Engineer: The target is a DUF433 domain-containing protein from an Acidobacteriota bacterium: MTLSDIPGGLQEWFEQTPDVLQGKLRIRGSRISVEQVLELVESGVSPSQIVESFPTINLPAISAVERLAASCGLRMLWFGARLRE

The starting nanobody, numbered sequentially along its chain, is: DVQLVESGGGLVQPGGSLRLSCAYSGSGSRIQNIDWYRQAPGKERELVAGISMSRYSSADSTNYADSVKGRFTISRDSAKNTVYLQMNSLKPEDTAVYYCNALAVSDGRLYKYWGQGTQVTVSS

The predicted pose of the binder on its target:
């Protein structure tokens, strides 16, 4: 997924540069990828614990990741099928 | 329950190289990140480089502080459960105690673990 694939209103929460995290989509101003946030949520980690462990992000940013997953088909089934490769 | 053991520190001349090792272990925990921090005397601990790993991704993700980008390389040997920090073109300002830090998931909770640190001294 690239930044240009993100629905309007959500793009401001994210950034993508080749030299950080091998170009993975990440929360803007952070070094934490959208992929890592979704993996933590899948593992049952609460948003407040994520923010506590990654002080460069906040609860609205995690909410933006969850909204992105809901709208862009980053559902656990799709993600799980792709990751099993 | 995660243990981290740093090694490889020492005294080196400016322009020299060192490789730090962080051996990690733990039961019941899945490690998400291994990061290197450093703390010079009288300064706050700062992030140097990090590596994140995913059970679903084919490749680890790396990041670096601007002050070390191009000189330091973080890498992982999963067979040895060890993360390395290759430090090249060392400068006196790289002098610090270097700490390995792990972020791990256990039973739906995140935990941070620290090693005891290894001293790196860059002096002519």
């Amino acid at each position: 997924m690239t930044l240009s694939d993100i629905p309007g209103g959500l793009q401001e929460w994210f950034e993508q540069t080749p030299d950080v995290l091998q170009g993975k989509l990440r929360i803007r101003g952070s070094r934490i990828s959208v992929e890592q946030v979704l993996e933590l949520v899948e593992s049952g980690v609460s948003p407040s614990q994520i923010v506590e462990s990654f002080p460069t992000i906040n609860l609205p940013a995690i909410s933006a990741v969850e909204r992105l997953a809901a709208s862009c088909g980053l559902r656990m089934l799709w993600f799980g099928a792709r990751l099993r490769e | 329950d995660v243990q981290l053991v740093e090694s490889g520190g020492g005294l080196v001349q400016p322009g020299g190289s060192l490789r730090l090792s962080c051996a990690y272990s733990g039961s019941g925990s899945r490690i998400q990140n291994i990061d290197w921090y450093r703390q010079a005397p009288g300064k706050e601990r700062e992030l140097v480089a990090g590596i994140s790993m995913s059970r679903y991704s084919s490749a680890d993700s790396t990041n670096y502080a601007d002050s070390v980008k191009g000189r330091f390389t973080i890498s992982r040997d999963s067979a040895k459960n060890t993360v390395y920090l290759q430090m090249n073109s060392l400068k006196p300002e790289d002098t610090a105690v270097y700490y390995c830090n792990a972020l791990a998931v256990s039973d739906g909770r995140l935990y941070k673990y620290w090693g005891q640190g290894t001293q790196v001294t860059v002096s002519s």

Analyst: All structures and binding outcomes here come from computational predictions of the complex, not from measurements.

Engineer: Which direction does binding move with Q32N+D107N+K112R?

Analyst: Downward, by prediction. In CDR1, N32 still lies against target L40 and adds a hydrogen bond to target Q36, while binder N33 loses its own bond there. In CDR3, position 107 makes no stable contact either way, and R112 bonds to the backbone of target S53 but loses the lysine's packing. No single substitution can be blamed.

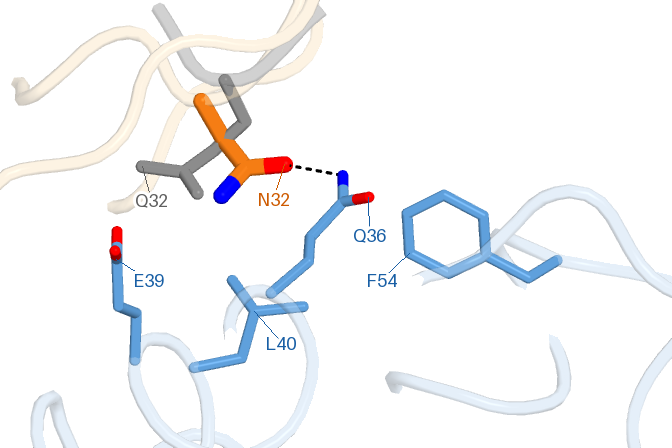
Binder Q32N is shown near target Q36, E39 and L40, with the old side chain gray, the new one orange and target residues blue. Only one of the repeated predictions is pictured each time, with dashes for its possible hydrogen bonds; the text follows the consensus of the predictions, so the two can differ.

Engineer: Describe the change in predicted affinity resulting from Q32H.

Analyst: Predicted affinity falls. Histidine keeps the contact with target L40 and adds packing and a hydrogen bond to target Q36. However, binder N33 loses its bond to Q36, and framework S61 and T62 lose contacts with target L21, which may outweigh the gain.

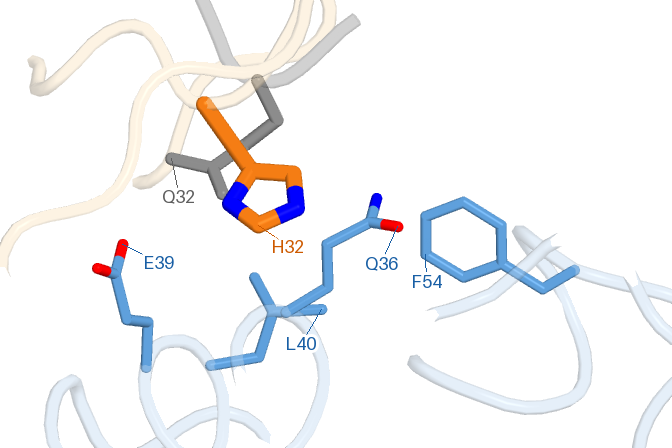
Binder Q32H is shown with target Q36, E39 and L40.

Engineer: What happens to affinity when S54R is introduced into the binder?

Analyst: Modelled affinity falls. The CDR2 serine hydrogen-bonds to target E39; arginine forms a salt bridge with it and lies along target E35 and Q36. Binder R30 loses its own bridge to E39, suggesting that the arginines compete for the same partner.

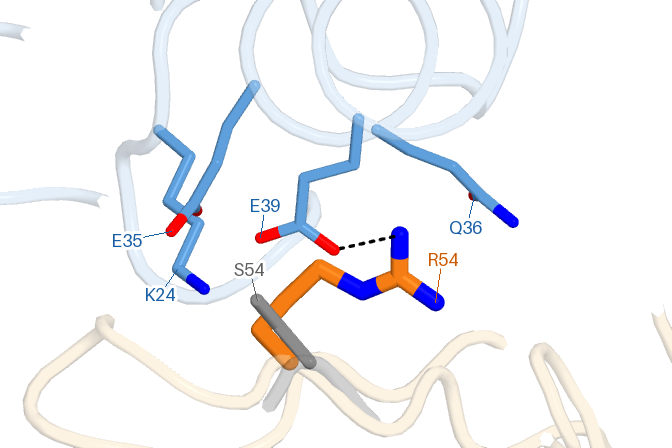
Binder S54R is shown with target E35, Q36 and E39.

Engineer: Which way does binding move with S57Y+L110I?

Analyst: Downward, in the model. Y57 rests against target E35, which serine only grazes. I110 extends the leucine's contact with target V45 to L40, Q49 and S53, while binder L103 leaves S53. These mostly added contacts do not explain the decline.

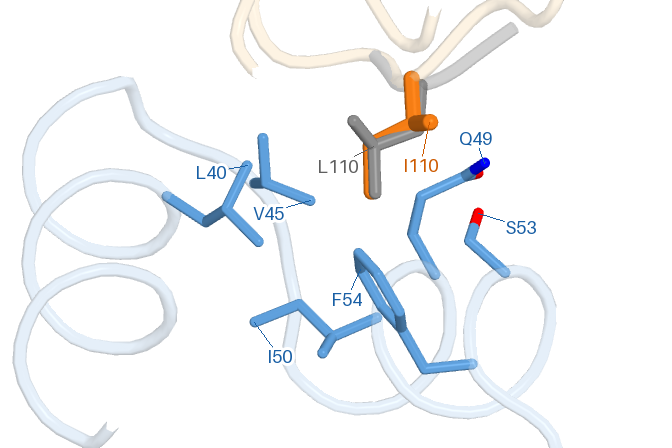
Binder L110I is shown with target L40, V45, Q49 and S53.

Engineer: Describe the predicted effect of S52Y.

Analyst: Predicted affinity rises, and this variant becomes the parent sequence. Serine in CDR2 hardly reaches target Q36, whereas tyrosine packs against E35 and Q36 on the target helix and hydrogen-bonds to E39. Binder Q32 also gains bonds to Q36 and E39, though binder S54 and R55 lose theirs to E39. The ring probably fills a gap while placing its hydroxyl beside the carboxylate.

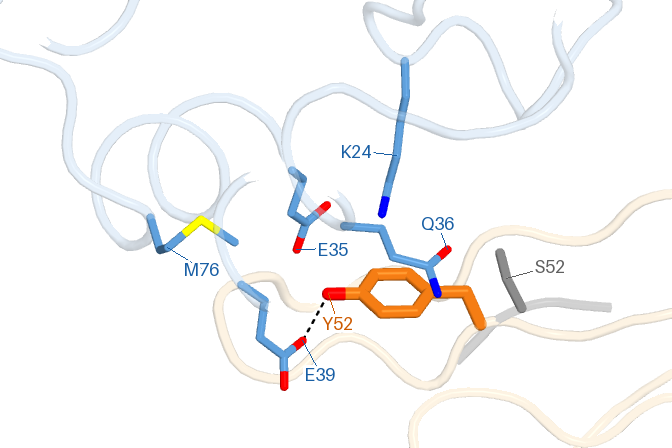
Binder S52Y is shown with target E35, Q36 and E39.

Engineer: What happens to affinity with Q32N+Y52S?

Analyst: Computed affinity falls sharply. Restoring serine removes the tyrosine's packing and its bond to target E39. The shorter N32 still reaches target Q36 and L40 but also loses E39. Both substitutions give up contact with the same helix, and their shares cannot be separated here.

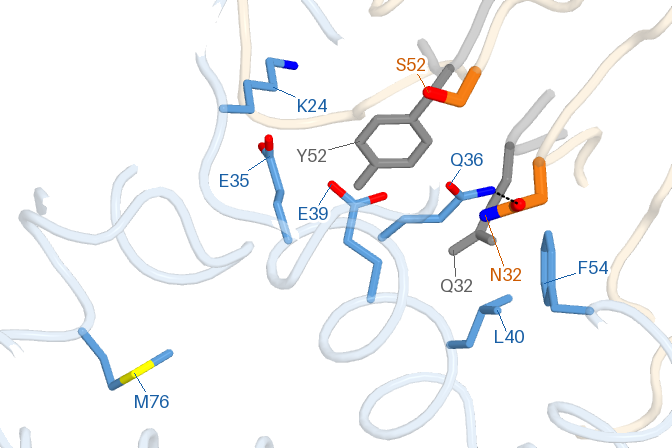
Binder Q32N+Y52S is shown with target E35, Q36, E39 and L40.

Engineer: Which direction does binding move with Y52D?

Analyst: Steeply downward, by prediction. Aspartate only brushes target S33 and Q36, and binder Q32 loses its bond to Q36. Binder S54 and R55 regain their bonds to target E39 without making up the loss. Removing the ring probably hurts, and a negative charge near target E35 and E39 may add repulsion.

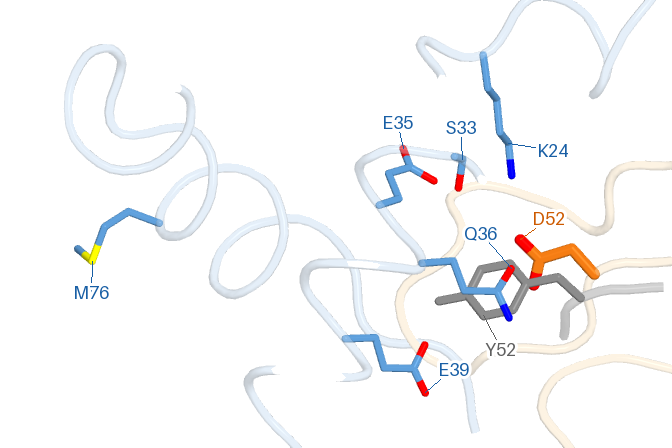
Binder Y52D is shown with target S33, E35, Q36 and E39.

Engineer: Describe how predicted affinity responds to L103F+G108P.

Analyst: Predicted affinity falls. F103 adds target S53 to the leucine's contact with F54, and P108 settles against target G44, which glycine only skims. Elsewhere, hydrogen bonds disappear from binder Q32, N33 and A59 to target E39, Q36 and K24, respectively. The bulkier, stiffer CDR3 may disturb the other loops' fit.

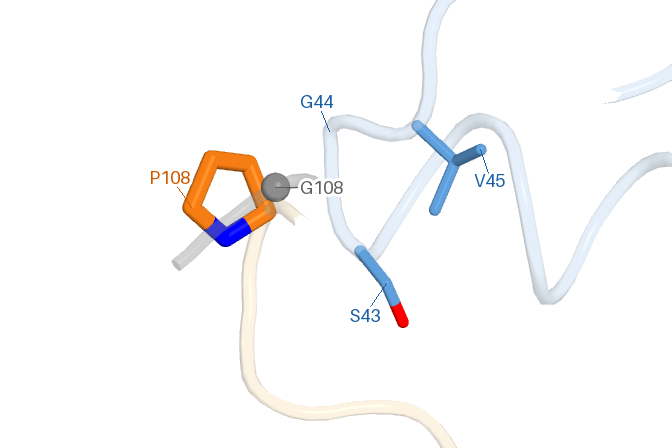
Binder G108P is shown with target S43, G44 and V45.

Engineer: What happens to affinity when Y56F+L110Y is introduced?

Analyst: Expected affinity drops a long way. F56 replaces a loosely engaged tyrosine and packs against target E35, E39, F79, R82 and L83. Y110 keeps the leucine's contacts with target L40 and V45 and adds Q49, S53 and F54. The contacts leave so large a loss unexplained.

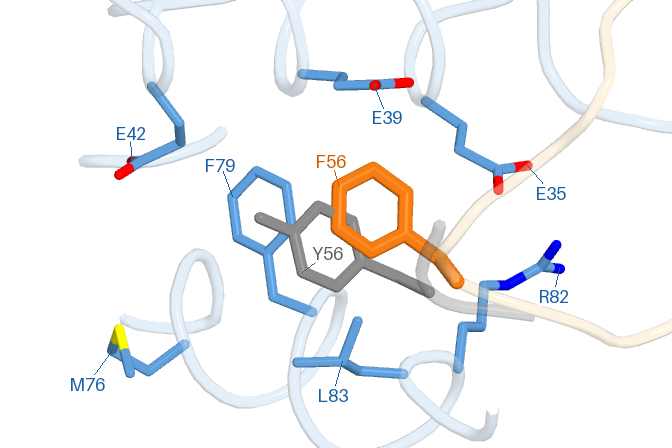
Binder Y56F is shown with target E35, E39, F79, R82 and L83.

Engineer: Which way does binding go with Y52D+Y56W+G108F?

Analyst: Downward, in the prediction. W56 lies against target L38, E39 and E42, and F108 against target G44, where the old residues make only glancing contact. But D52 gives up the tyrosine's interactions, and binder Q32 loses its bonds to target Q36 and E39. The drop is smaller than with Y52D alone, so the other substitutions may partly compensate.

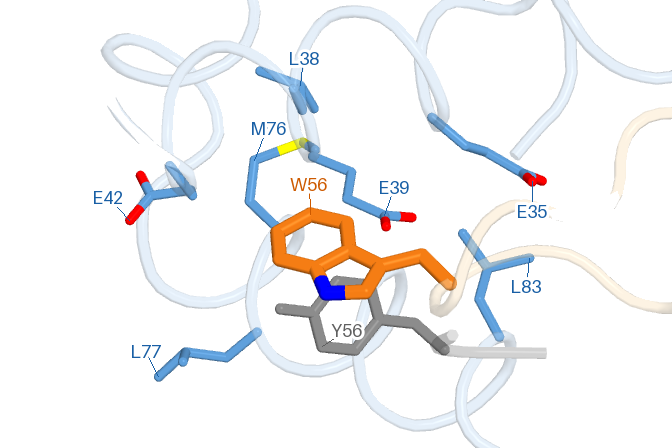
Binder Y56W is shown with target L38, E39 and E42.

Engineer: Describe the change in predicted affinity from L103N.

Analyst: Predicted affinity holds about steady, and the parent sequence stays. Asparagine loses the leucine's packing against target F54, while binder L110 picks up target S53 and binder Q32 shifts its bonding from target E39 toward Q36. The leucine's contact appears dispensable.

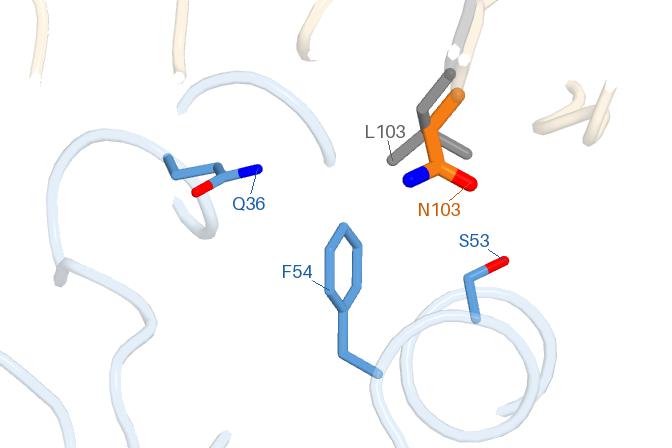
Binder L103N is shown with target Q36, S53 and F54.

Engineer: What happens to affinity with R30M+Y52N+R109K?

Analyst: Modelled affinity falls sharply. Neutral M30 loses the salt bridge to target E39. N52 bonds to target Q36 but lacks the tyrosine's packing and E39 bond, and binder Q32 loses its bonds to both. K109 meets target Q49 more fully than arginine does. The retreat from E39 is a plausible cause, though no substitution is isolated.

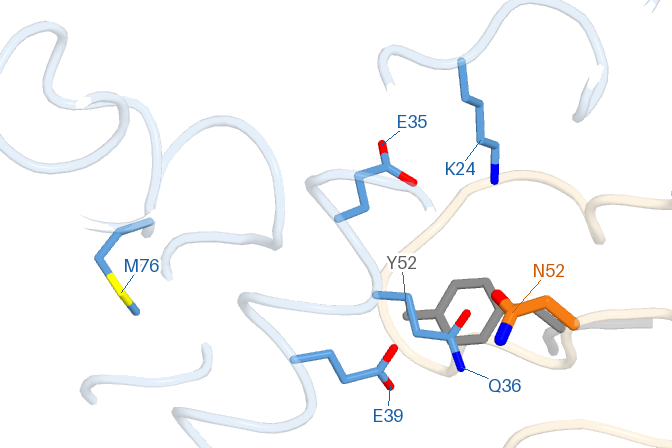
Binder Y52N is shown with target E35, Q36 and E39.

Engineer: Which direction does binding move with V105I+G108R?

Analyst: Upward, by prediction, and both substitutions join the parent sequence. Valine contacts target V45, whereas the larger isoleucine sits against E39, L40 and S43 on the target helix. R108 packs against target G44, where glycine scarcely reaches, and binder Q32 engages target Q36 more closely. CDR3 may fit the helix end better, but the credit belongs to the pair.

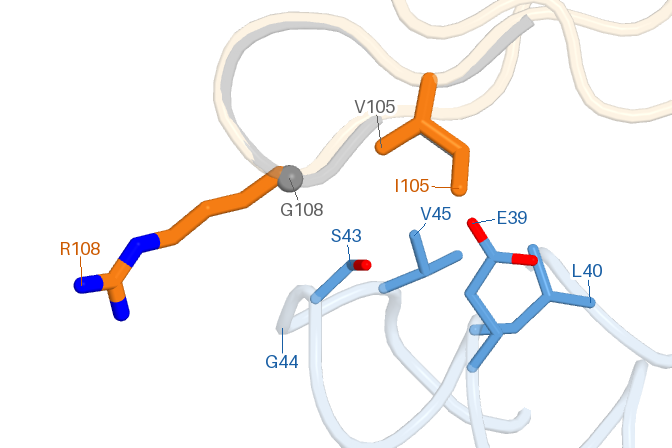
Binder V105I+G108R is shown with target E39, L40, S43, G44 and V45.

Engineer: Describe the predicted effect of L103K.

Analyst: Predicted affinity is essentially unchanged, so leucine stays. Lysine rests against target F54 as leucine does, presumably using the hydrocarbon part of its side chain.

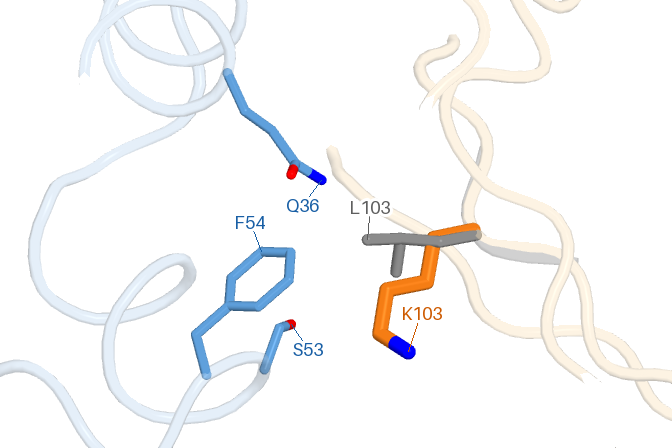
Binder L103K is shown with target Q36, S53 and F54.

Engineer: What happens to affinity when K112S is introduced?

Analyst: Computed affinity holds steady, and the substitution is not kept. In this parent sequence, lysine only grazes target S53, and serine makes no lasting contact, so there seems little to lose.

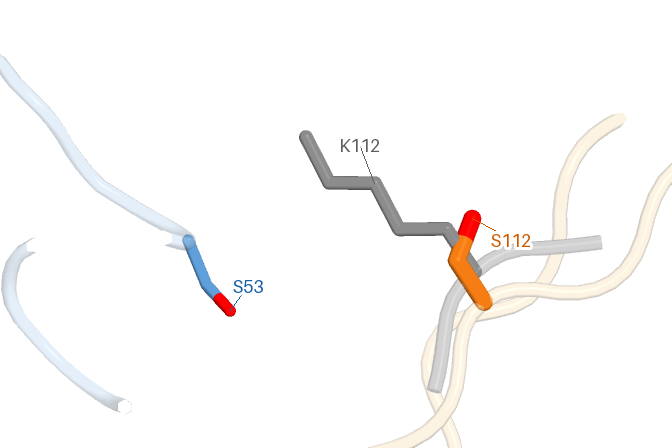
Binder K112S is shown with target S53.

Engineer: Which way does binding move with Y52N alone?

Analyst: Downward, in the model. Asparagine trades the tyrosine's packing and bond to target E39 for a bond to target Q36, while binder Q32 loses its hold on Q36. Since asparagine is neutral, this suggests that losing tyrosine is costly even without charge repulsion.

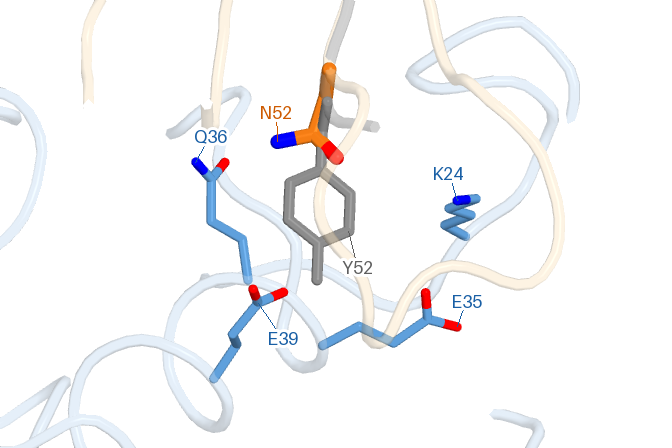
Binder Y52N is shown with target K24, E35, Q36 and E39.

Engineer: Describe the change in predicted affinity resulting from Q32H+R55F+L103M.

Analyst: Predicted affinity rises, and all three enter the parent sequence. H32 preserves most of the glutamine's contacts with target Q36, E39 and L40, though binder N33 loses its Q36 bond. Position 55 moves from target L83 to E39 and R82, where a neutral ring may suit better than another positive charge. M103 adds target S53 to F54. Q32H alone is unfavorable in the starting design, so either its surroundings now suit it or its companions outweigh its cost.

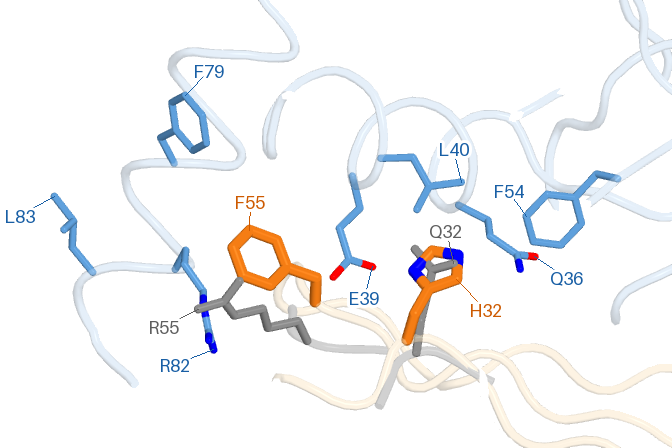
Binder Q32H+R55F is shown with target Q36, E39, L40 and R82.

Engineer: What happens to affinity with Y52E+S57R+A59H?

Analyst: Predicted affinity falls sharply, and the complex is too uncertain to describe new contacts. In the parent sequence, Y52 lies against the target helix, S57 has no stable partner, and the A59 backbone bonds to target K24. An acid replacing tyrosine near target E35 and E39 is a likely contributor, given Y52D, but the other substitutions may matter too.

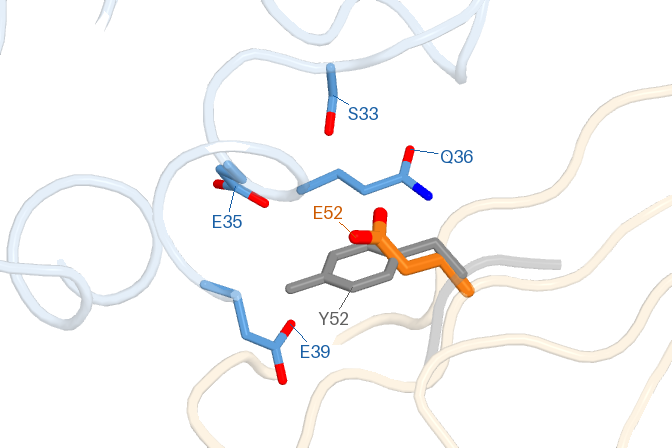
Binder Y52E is shown with target S33, E35, Q36 and E39.

Engineer: Which design is best overall?

Analyst: The one carrying Q32H+S52Y+R55F+L103M+V105I+G108R, which has a confidently modelled interface and is predicted to bind far better than the start: DVQLVESGGGLVQPGGSLRLSCAYSGSGSRIHNIDWYRQAPGKERELVAGIYMSFYSSADSTNYADSVKGRFTISRDSAKNTVYLQMNSLKPEDTAVYYCNAMAISDRRLYKYWGQGTQVTVSS

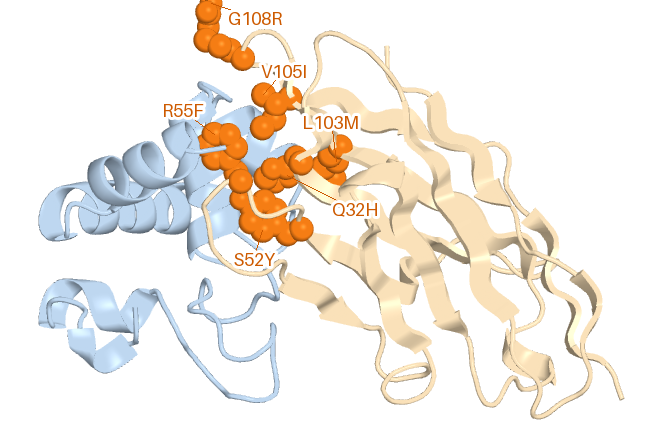
The whole final complex shows the target in pale blue, the binder in pale orange and side chains that differ from the start as orange spheres.

Engineer: What does this target want from a binder?

Analyst: The predictions favor close packing and hydrogen bonding along the target helix bearing E35, Q36, E39 and L40. The clearest preference is tyrosine at binder position 52: it helps by itself, and every variant replacing it fares worse. Around it, the favored binder has positively charged R30 paired with target E39, a hydrogen-bonding glutamine or histidine at 32, and aromatic F55 and Y56.

In CDR3, the predictions favor aliphatic I105 and L110 against target L40, with R108 at target G44, although the gains at 32, 55, 105 and 108 are seen only in combinations. Binder S58, A59 and framework residues 61 to 63 hold the target's loop residues L21, Q22, K24 and R31. Binder position 103 tolerates varied side chains, and 112 accepts serine.

The predictions argue against small or acidic residues at binder position 52 and against arginine at 54. They also disfavor the variants with asparagine at 32 or a replacement for L110, always tested alongside other substitutions. Added contacts alone are a poor guide to predicted affinity, especially when existing bonds to target Q36 and E39 are lost in exchange.